# A three-helix minibinder against a glutathione transferase

The starting design is a 63-residue minibinder modeled against glutathione transferase from Acanthoscelides obtectus. Structures and binding effects alike are computed estimates, with no experimental test behind them.

Target sequence: MAPSYKVTYFDLNALGEPIRVLLSYGSLEFEDVRIKYKDWPDLKPKMPYGQLPILECDGKVAHQHIAICRYLAKKVKLTGKDDWEDLTIDATVETVNDLRIKVAQFYYEHDGTLRKKLQETLMNETIPYYIGKLEAQAKENGGYLALPKVNR

Starting design: MDYVDAILDAAIVGFLAKKSKPKNVLKAYRDLLESIVKDPDDDEETYKKYEELLEEVKKAREQ

Modelled complex:
């Protein structure tokens, strides 16, 4: 049997969806395990760092959705032609993740004064800055975010 | 529950799609982020923006 992957995440697209899409794109066999939120408290301690998604293959368990996506992108030949192109792709993904983390910091902040400050900074500075930079990057690459079309 | 994190990462798929231009994905992503930040308790508006982002990601994957 070809390697059998198992993706475990909640029953929603989100962090699990990039992994499922990469597996499907490469025609890799996988089991799509979707956890109900009521079952999560019992499963959380059994995860490598108490978080989902995870990817299982041949008795090995990986975590961290970006790392999993990087691994799968390599398997399905969606990486660059050399190490420098791979670095450029990785940097772009990490930049998008940095923006996500800043928004999450606001969303989960409990101190009302700090939360308000974060909100103002995000709306007035951070989101326009990151989105603007990403748009400029895509424009310079002929509409593709990380690499010109030819180097997919 | 980490649904906000899940929503925010959906755009990564569009950035991995080598056959697509992510302009519409970036616009939908900005709209989603602004919805979350403007009113973190307005789940209906945020979910609407999330669905719009998913549609743009699907389009980007199919090209």

Residues belong to the binder unless marked as the target's. Helix 1 sets L8 against target R100 and V103, F15 against target V96 and L145, and D9 in a salt bridge with target R100. A loop passes target G143 and Y144. Helix 2 lays L26, Y29, L33 and V37 along a largely hydrophobic surface, and helix 3 reaches target V21 through R61.

Each mutant is built on the running best, initially this design, and compared with it.

## Helices 2 and 3

Problem: Is the binder predicted to bind worse after E34->P/R61->K?

Solution: Yes, far worse. E34 rests on target M123 and I127, and R61 on target V21, but the mutant cannot be placed reliably on the target. Proline may disrupt helix 2, although the two mutations are not tested separately.

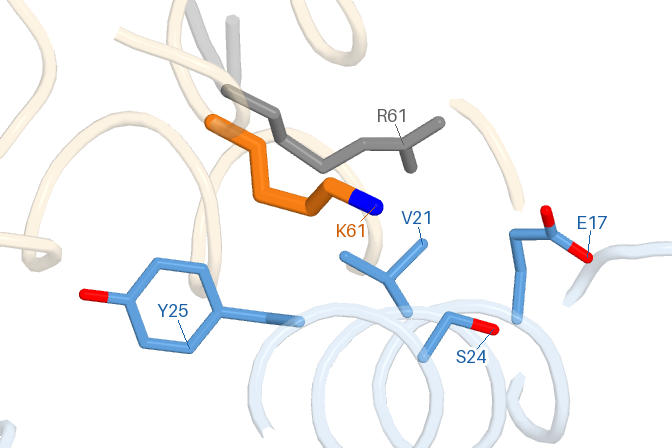
R61->K near target V21 and Y25, with the old side chain gray, the new one orange and target residues blue. These views use one predicted model apiece and draw its polar contacts as dashes; the text goes by what most predictions agree on, which may be fewer bonds.

Problem: Is S20->G/Y47->L/R61->L a predicted gain, loss or wash?

Solution: A large loss, again without a trustworthy binding mode. Beforehand, S20 only grazes target G143 and Y144, Y47 has no consistent partner on the target, and R61 meets target V21. These contacts do not explain so large a drop.

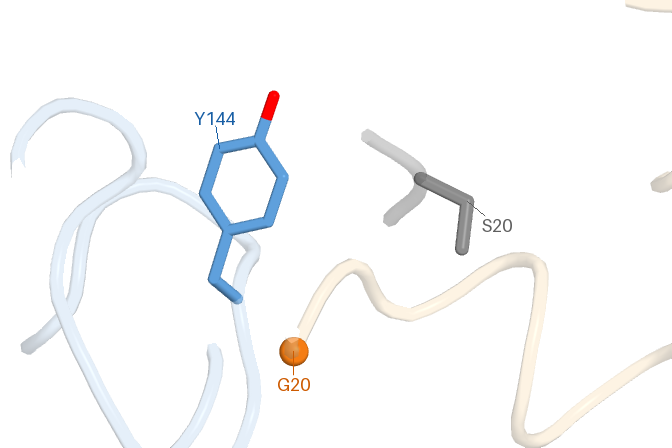
S20->G beside target Y144, with the mutant laid onto the earlier pose.

Problem: What consequence is R30->V/L33->E/I36->V expected to have for binding?

Solution: Predicted binding becomes much weaker, and the model settles on no convincing arrangement. R30 lies on target I131, I36 is peripheral, and L33 sits among target L99, V103 and I127. Putting a charge into that greasy patch is a plausible cause, though not an isolated one.

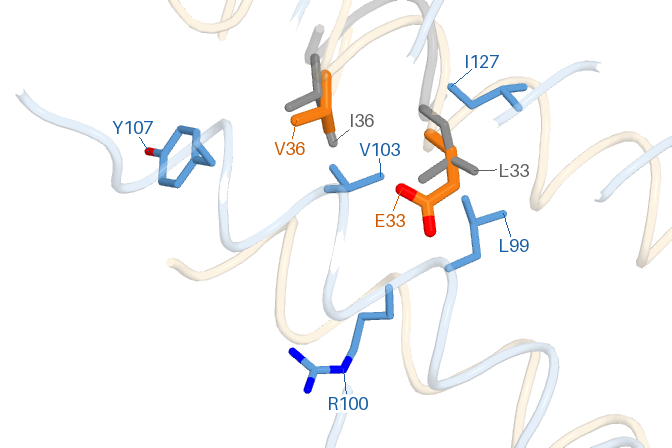
L33->E and I36->V near target L99, V103, Y107 and I127.

Problem: Does G14->L/L54->M/R61->L make a better binder in the model?

Solution: Yes, it does, and this becomes the running best. L61 lies against target Y25, whereas arginine met target V21. Position 54 trades a light touch on target N13 for one on target V21. L14, like glycine, finds no regular partner but may stabilize helix 1. Since R61->L also appears in the earlier loss, it is evidently tolerable in the right company.

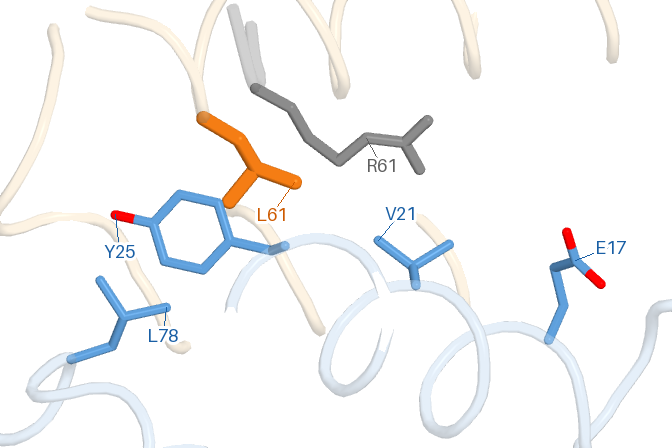
R61->L near target V21, Y25 and L78.

## The loop and the start of helix 2

Problem: Is predicted binding enhanced by K18->Q/Y29->I/R30->N?

Solution: No, it is essentially unaltered, so the running best stays. Position 18 moves from target L147 to target I89, and N30 keeps the contact with target I131. I29 gives up most of tyrosine's packing on target V96, L99 and I131, yet the contacts do not reveal why no net penalty follows.

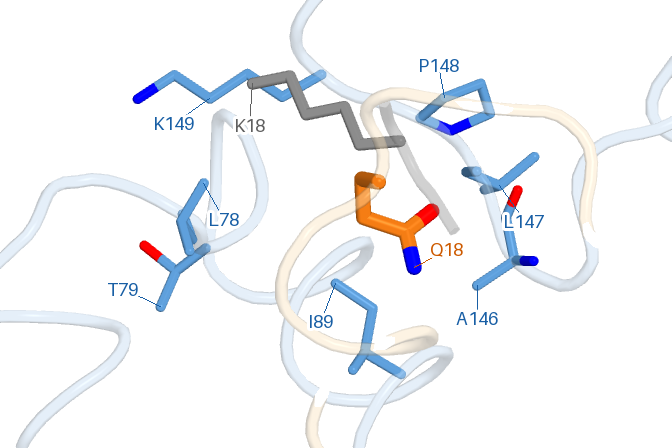
K18->Q near target L78, I89 and L147.

Problem: What is the expected binding outcome of P22->A/Y29->F relative to the running best?

Solution: Likely improved, and both mutations are kept. A22 retains contact with target L145 and adds a backbone hydrogen bond to target G143, plausibly using the amide hydrogen that proline lacks. F29 meets the same target V96, L99 and I131 as tyrosine, without bringing a hydroxyl into these nonpolar surroundings. Either could contribute.

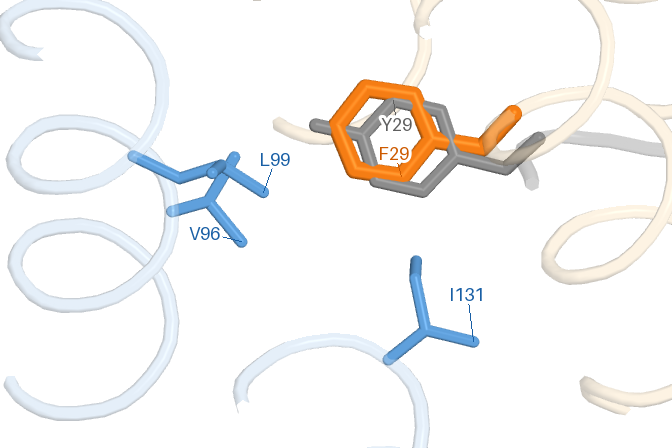
Y29->F among target V96, L99 and I131.

Problem: Is the binder expected to bind worse after A17->M/S20->G?

Solution: No, about the same, and neither mutation is carried forward here. M17 reaches target L78, where alanine had no lasting contact, while G20 skims target G143 and Y144 much as serine does. Added contact need not bring a net gain.

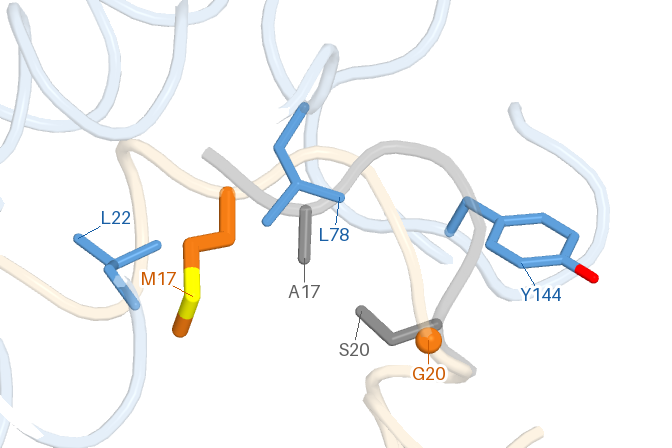
S20->G and A17->M near target L22, L78 and Y144.

## Helix 1 and its neighbors

Problem: Is D9->S/I12->V/K18->V a gain, loss or wash in the model?

Solution: A gain, giving a new running best with a shifted pose. Position 12 leaves target I66 and C69 for target V96, N97 and R100. S9 gives up aspartate's hydrogen bond to target H65, and V18 only brushes target L145 and L147. Meanwhile, D2 gains a hydrogen bond to target Y107, and Y3 meets target L12. Smaller side chains may let helix 1 seat better.

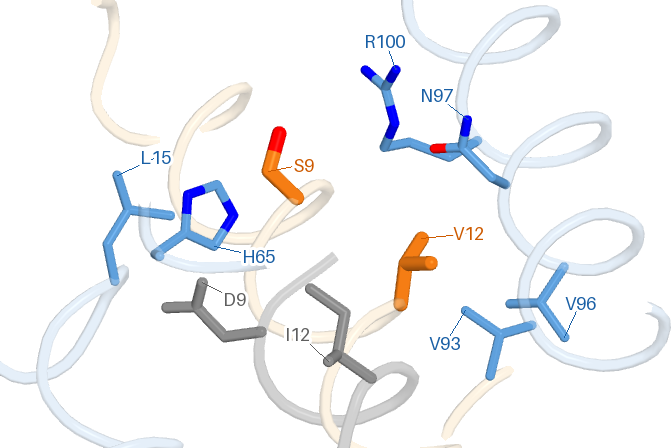
I12->V and D9->S near target H65, V96, N97 and R100, with the old binder laid onto the new pose.

Problem: What does A10->Y/L16->D/I36->Y do to predicted binding?

Solution: It becomes much weaker, and the mutant is dropped. L16 nestles against target C69, R70 and V93, but D16 loses these partners, as might be expected of a short, charged replacement. Y10 reaches target P18 and V21, and Y36 meets target V103 and Y107. Their bulk may also help displace the binder, which loses the contacts of D2 with target Y107.

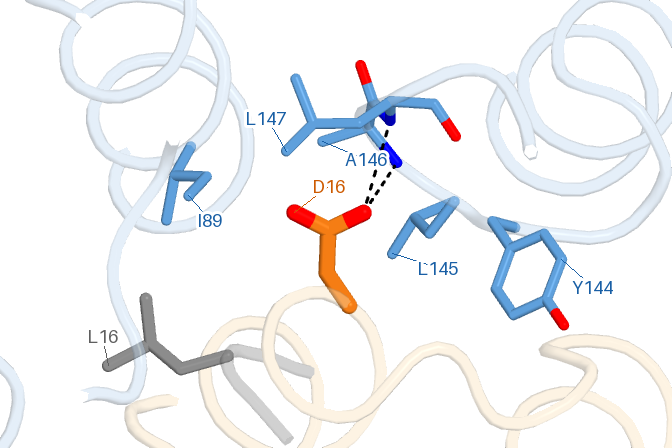
L16->D near target I89, A146 and L147, with the old binder laid onto the new pose.

Problem: Is S20->I/L26->K predicted to make a better binder?

Solution: No, a worse one, so the running best stands. Position 20 switches from target Y144 to target L145. K26 keeps target E135 and L145 but loses leucine's contact with target L134, and no salt bridge appears despite the neighboring glutamate. Poorer hydrophobic packing is one possible explanation.

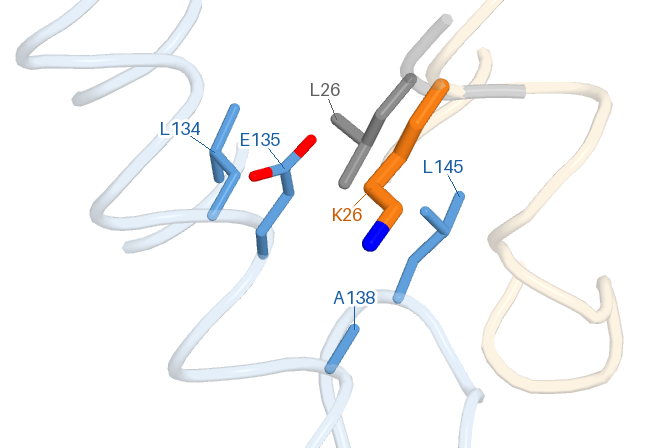
L26->K near target L134, E135 and L145.

## Across the loop and the helices

Problem: Is modeled binding enhanced by K19->M/Y50->S?

Solution: No, it is greatly diminished, and the mutant is set aside. M19 still rests on target L78 and L147 but loses lysine's hydrogen bond to target Y25. Y50 covers target N13 and A14 and hydrogen-bonds to the latter's backbone. Serine keeps none of this, probably because it is too short.

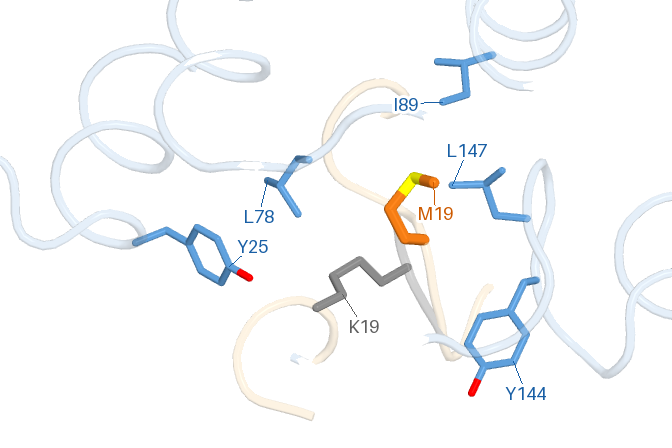
K19->M near target Y25, L78 and L147.

Problem: How is V12->L/K19->R/V37->F expected to bind relative to the running best?

Solution: Likely much worse, so none of these is kept. The binder shifts, with L12 turning toward target L15, P18 and H65, and F37 exchanging target V103 for target I127. R19 trades the hydrogen bond with target Y25 for one with the backbone of target T79, and approaches the like charge of target R152. Crowding and repulsion are both plausible costs.

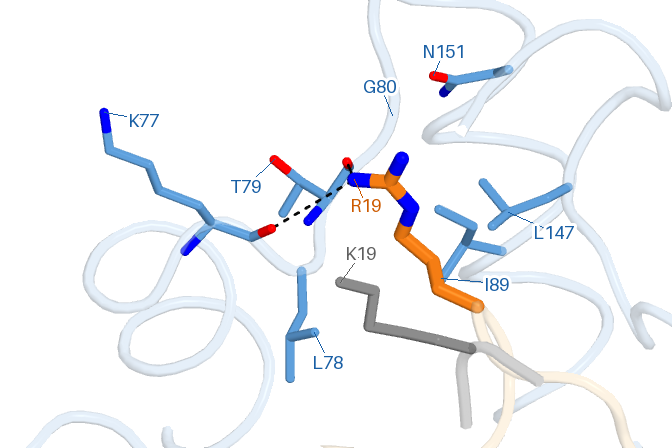
K19->R near target L78, T79, I89 and L147.

Problem: Does the model make the binder worse after A6->H/K38->S?

Solution: Yes, it is predicted to bind worse, leaving the running best unchanged. H6 gains a hydrogen bond to target Y9 but leaves target L15, and Y3 loses its hydrogen bond to target N13. S38 no longer reaches target M123, presumably for lack of lysine's long aliphatic stem. The new bond apparently fails to compensate.

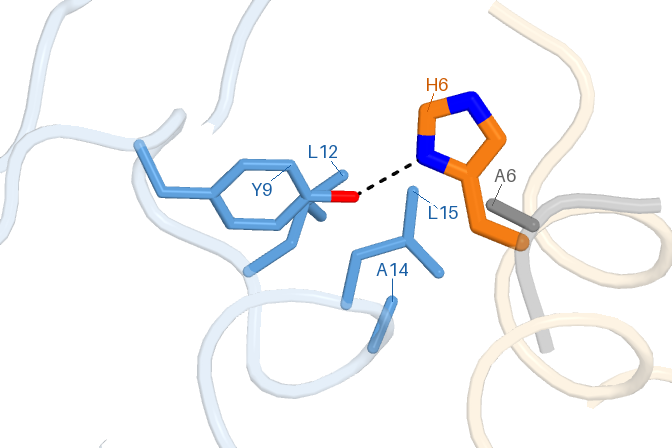
A6->H near target Y9, A14 and L15.

Problem: Is L33->F/Y50->L an expected gain, loss or wash?

Solution: A large loss, also discarded. F33 adds target R100 and V103 to leucine's partners, but the pose moves and D2 leaves target Y107. L50 loses the tyrosine's hold on target N13 and A14. Both replacements of Y50 accompany steep predicted losses, which suggests that its ring and hydroxyl matter, though neither is tested alone.

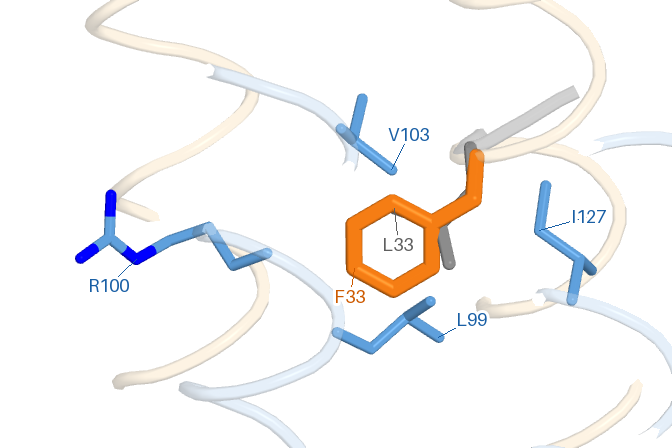
L33->F among target L99, R100, V103 and I127.

Problem: What is the predicted consequence of V13->S/A17->M for binding?

Solution: Binding is modeled as stronger, and this becomes the running best. S13 keeps target C69 while releasing target I66, and M17 settles on target P18 and L22, which suit its flexible, nonpolar chain. A17->M was earlier part of a wash, so any benefit may depend on the shifted pose or on serine. K19 loses its hydrogen bond to target Y25, which therefore seems dispensable.

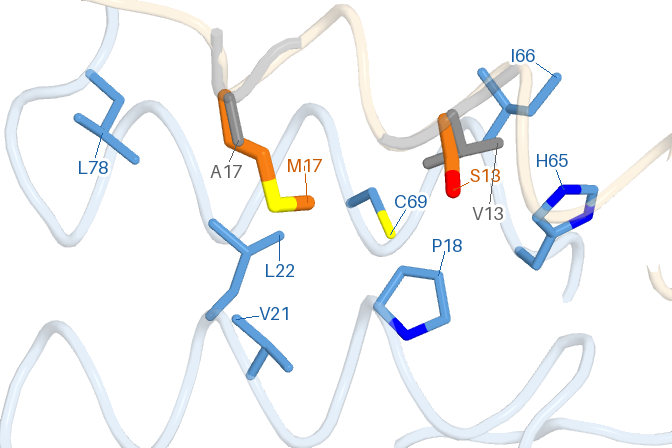
V13->S and A17->M near target P18, L22, I66 and C69.

Problem: Does S13->V/M17->A/A22->P make a better binder by prediction?

Solution: No, a far worse one, and it is not kept. V13 meets target H65, I66 and C69, while A17 gives up target P18 and L22. P22 moves to target A138 and loses the backbone hydrogen bond to target G143. The mutant undoes the preceding gain and also restores proline. A drop larger than that gain suggests that proline carries its own cost.

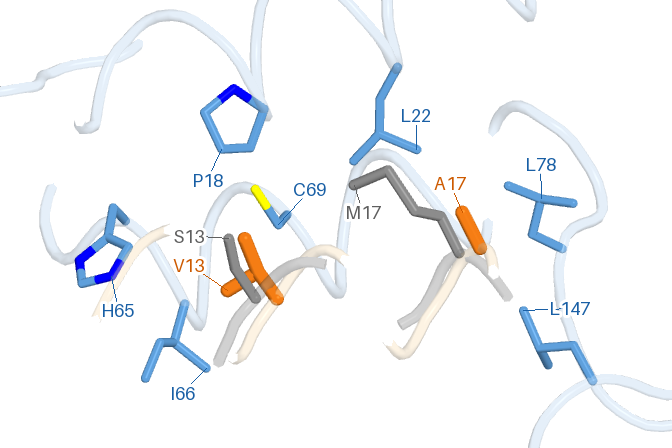
S13->V and M17->A near target P18, L22, I66 and C69.

## The whole interface

The best design overall combines D9->S/I12->V/V13->S/G14->L/A17->M/K18->V/P22->A/Y29->F/L54->M/R61->L. It has a confidently modeled interface and is predicted to bind far better than the start.

Final design: MDYVDAILSAAVSLFLMVKSKAKNVLKAFRDLLESIVKDPDDDEETYKKYEELMEEVKKALEQ

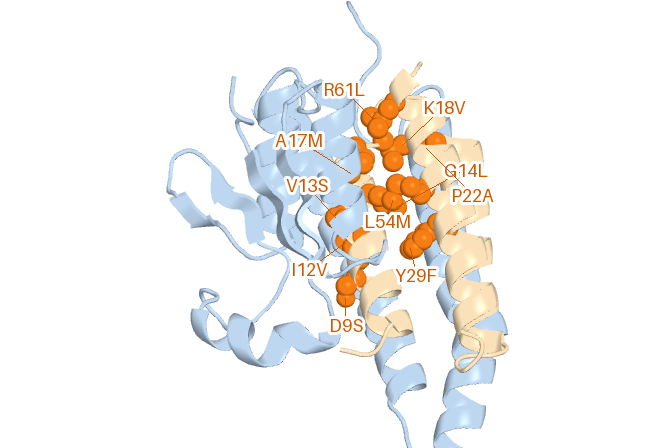
The final complex, with the target pale blue, the binder pale orange and side chains that differ from the start as orange spheres.

Because mutations arrive in groups, individual preferences remain inferences. On helix 1, the predictions favor compact residues at 6, 9, 10, 12 and 13, with L8, F15 and L16 supplying hydrophobic packing and D2 reaching target Y107. In the loop, they favor M17 against target P18 and L22, and retaining K19 beside target L78.

On helix 2, they favor A22 bonding to the backbone of target G143, followed by a nonpolar face of L26, F29, L33 and V37, with a long side chain at 38. On helix 3, they favor Y50 over target N13 and A14, M54 beside target V21, and L61 against target Y25.

The predictions argue against proline at 22 or 34, charge at 16, 26 or 33, replacing Y50, and extra bulk that shifts helix 1 away from its contacts with target L12 and Y107.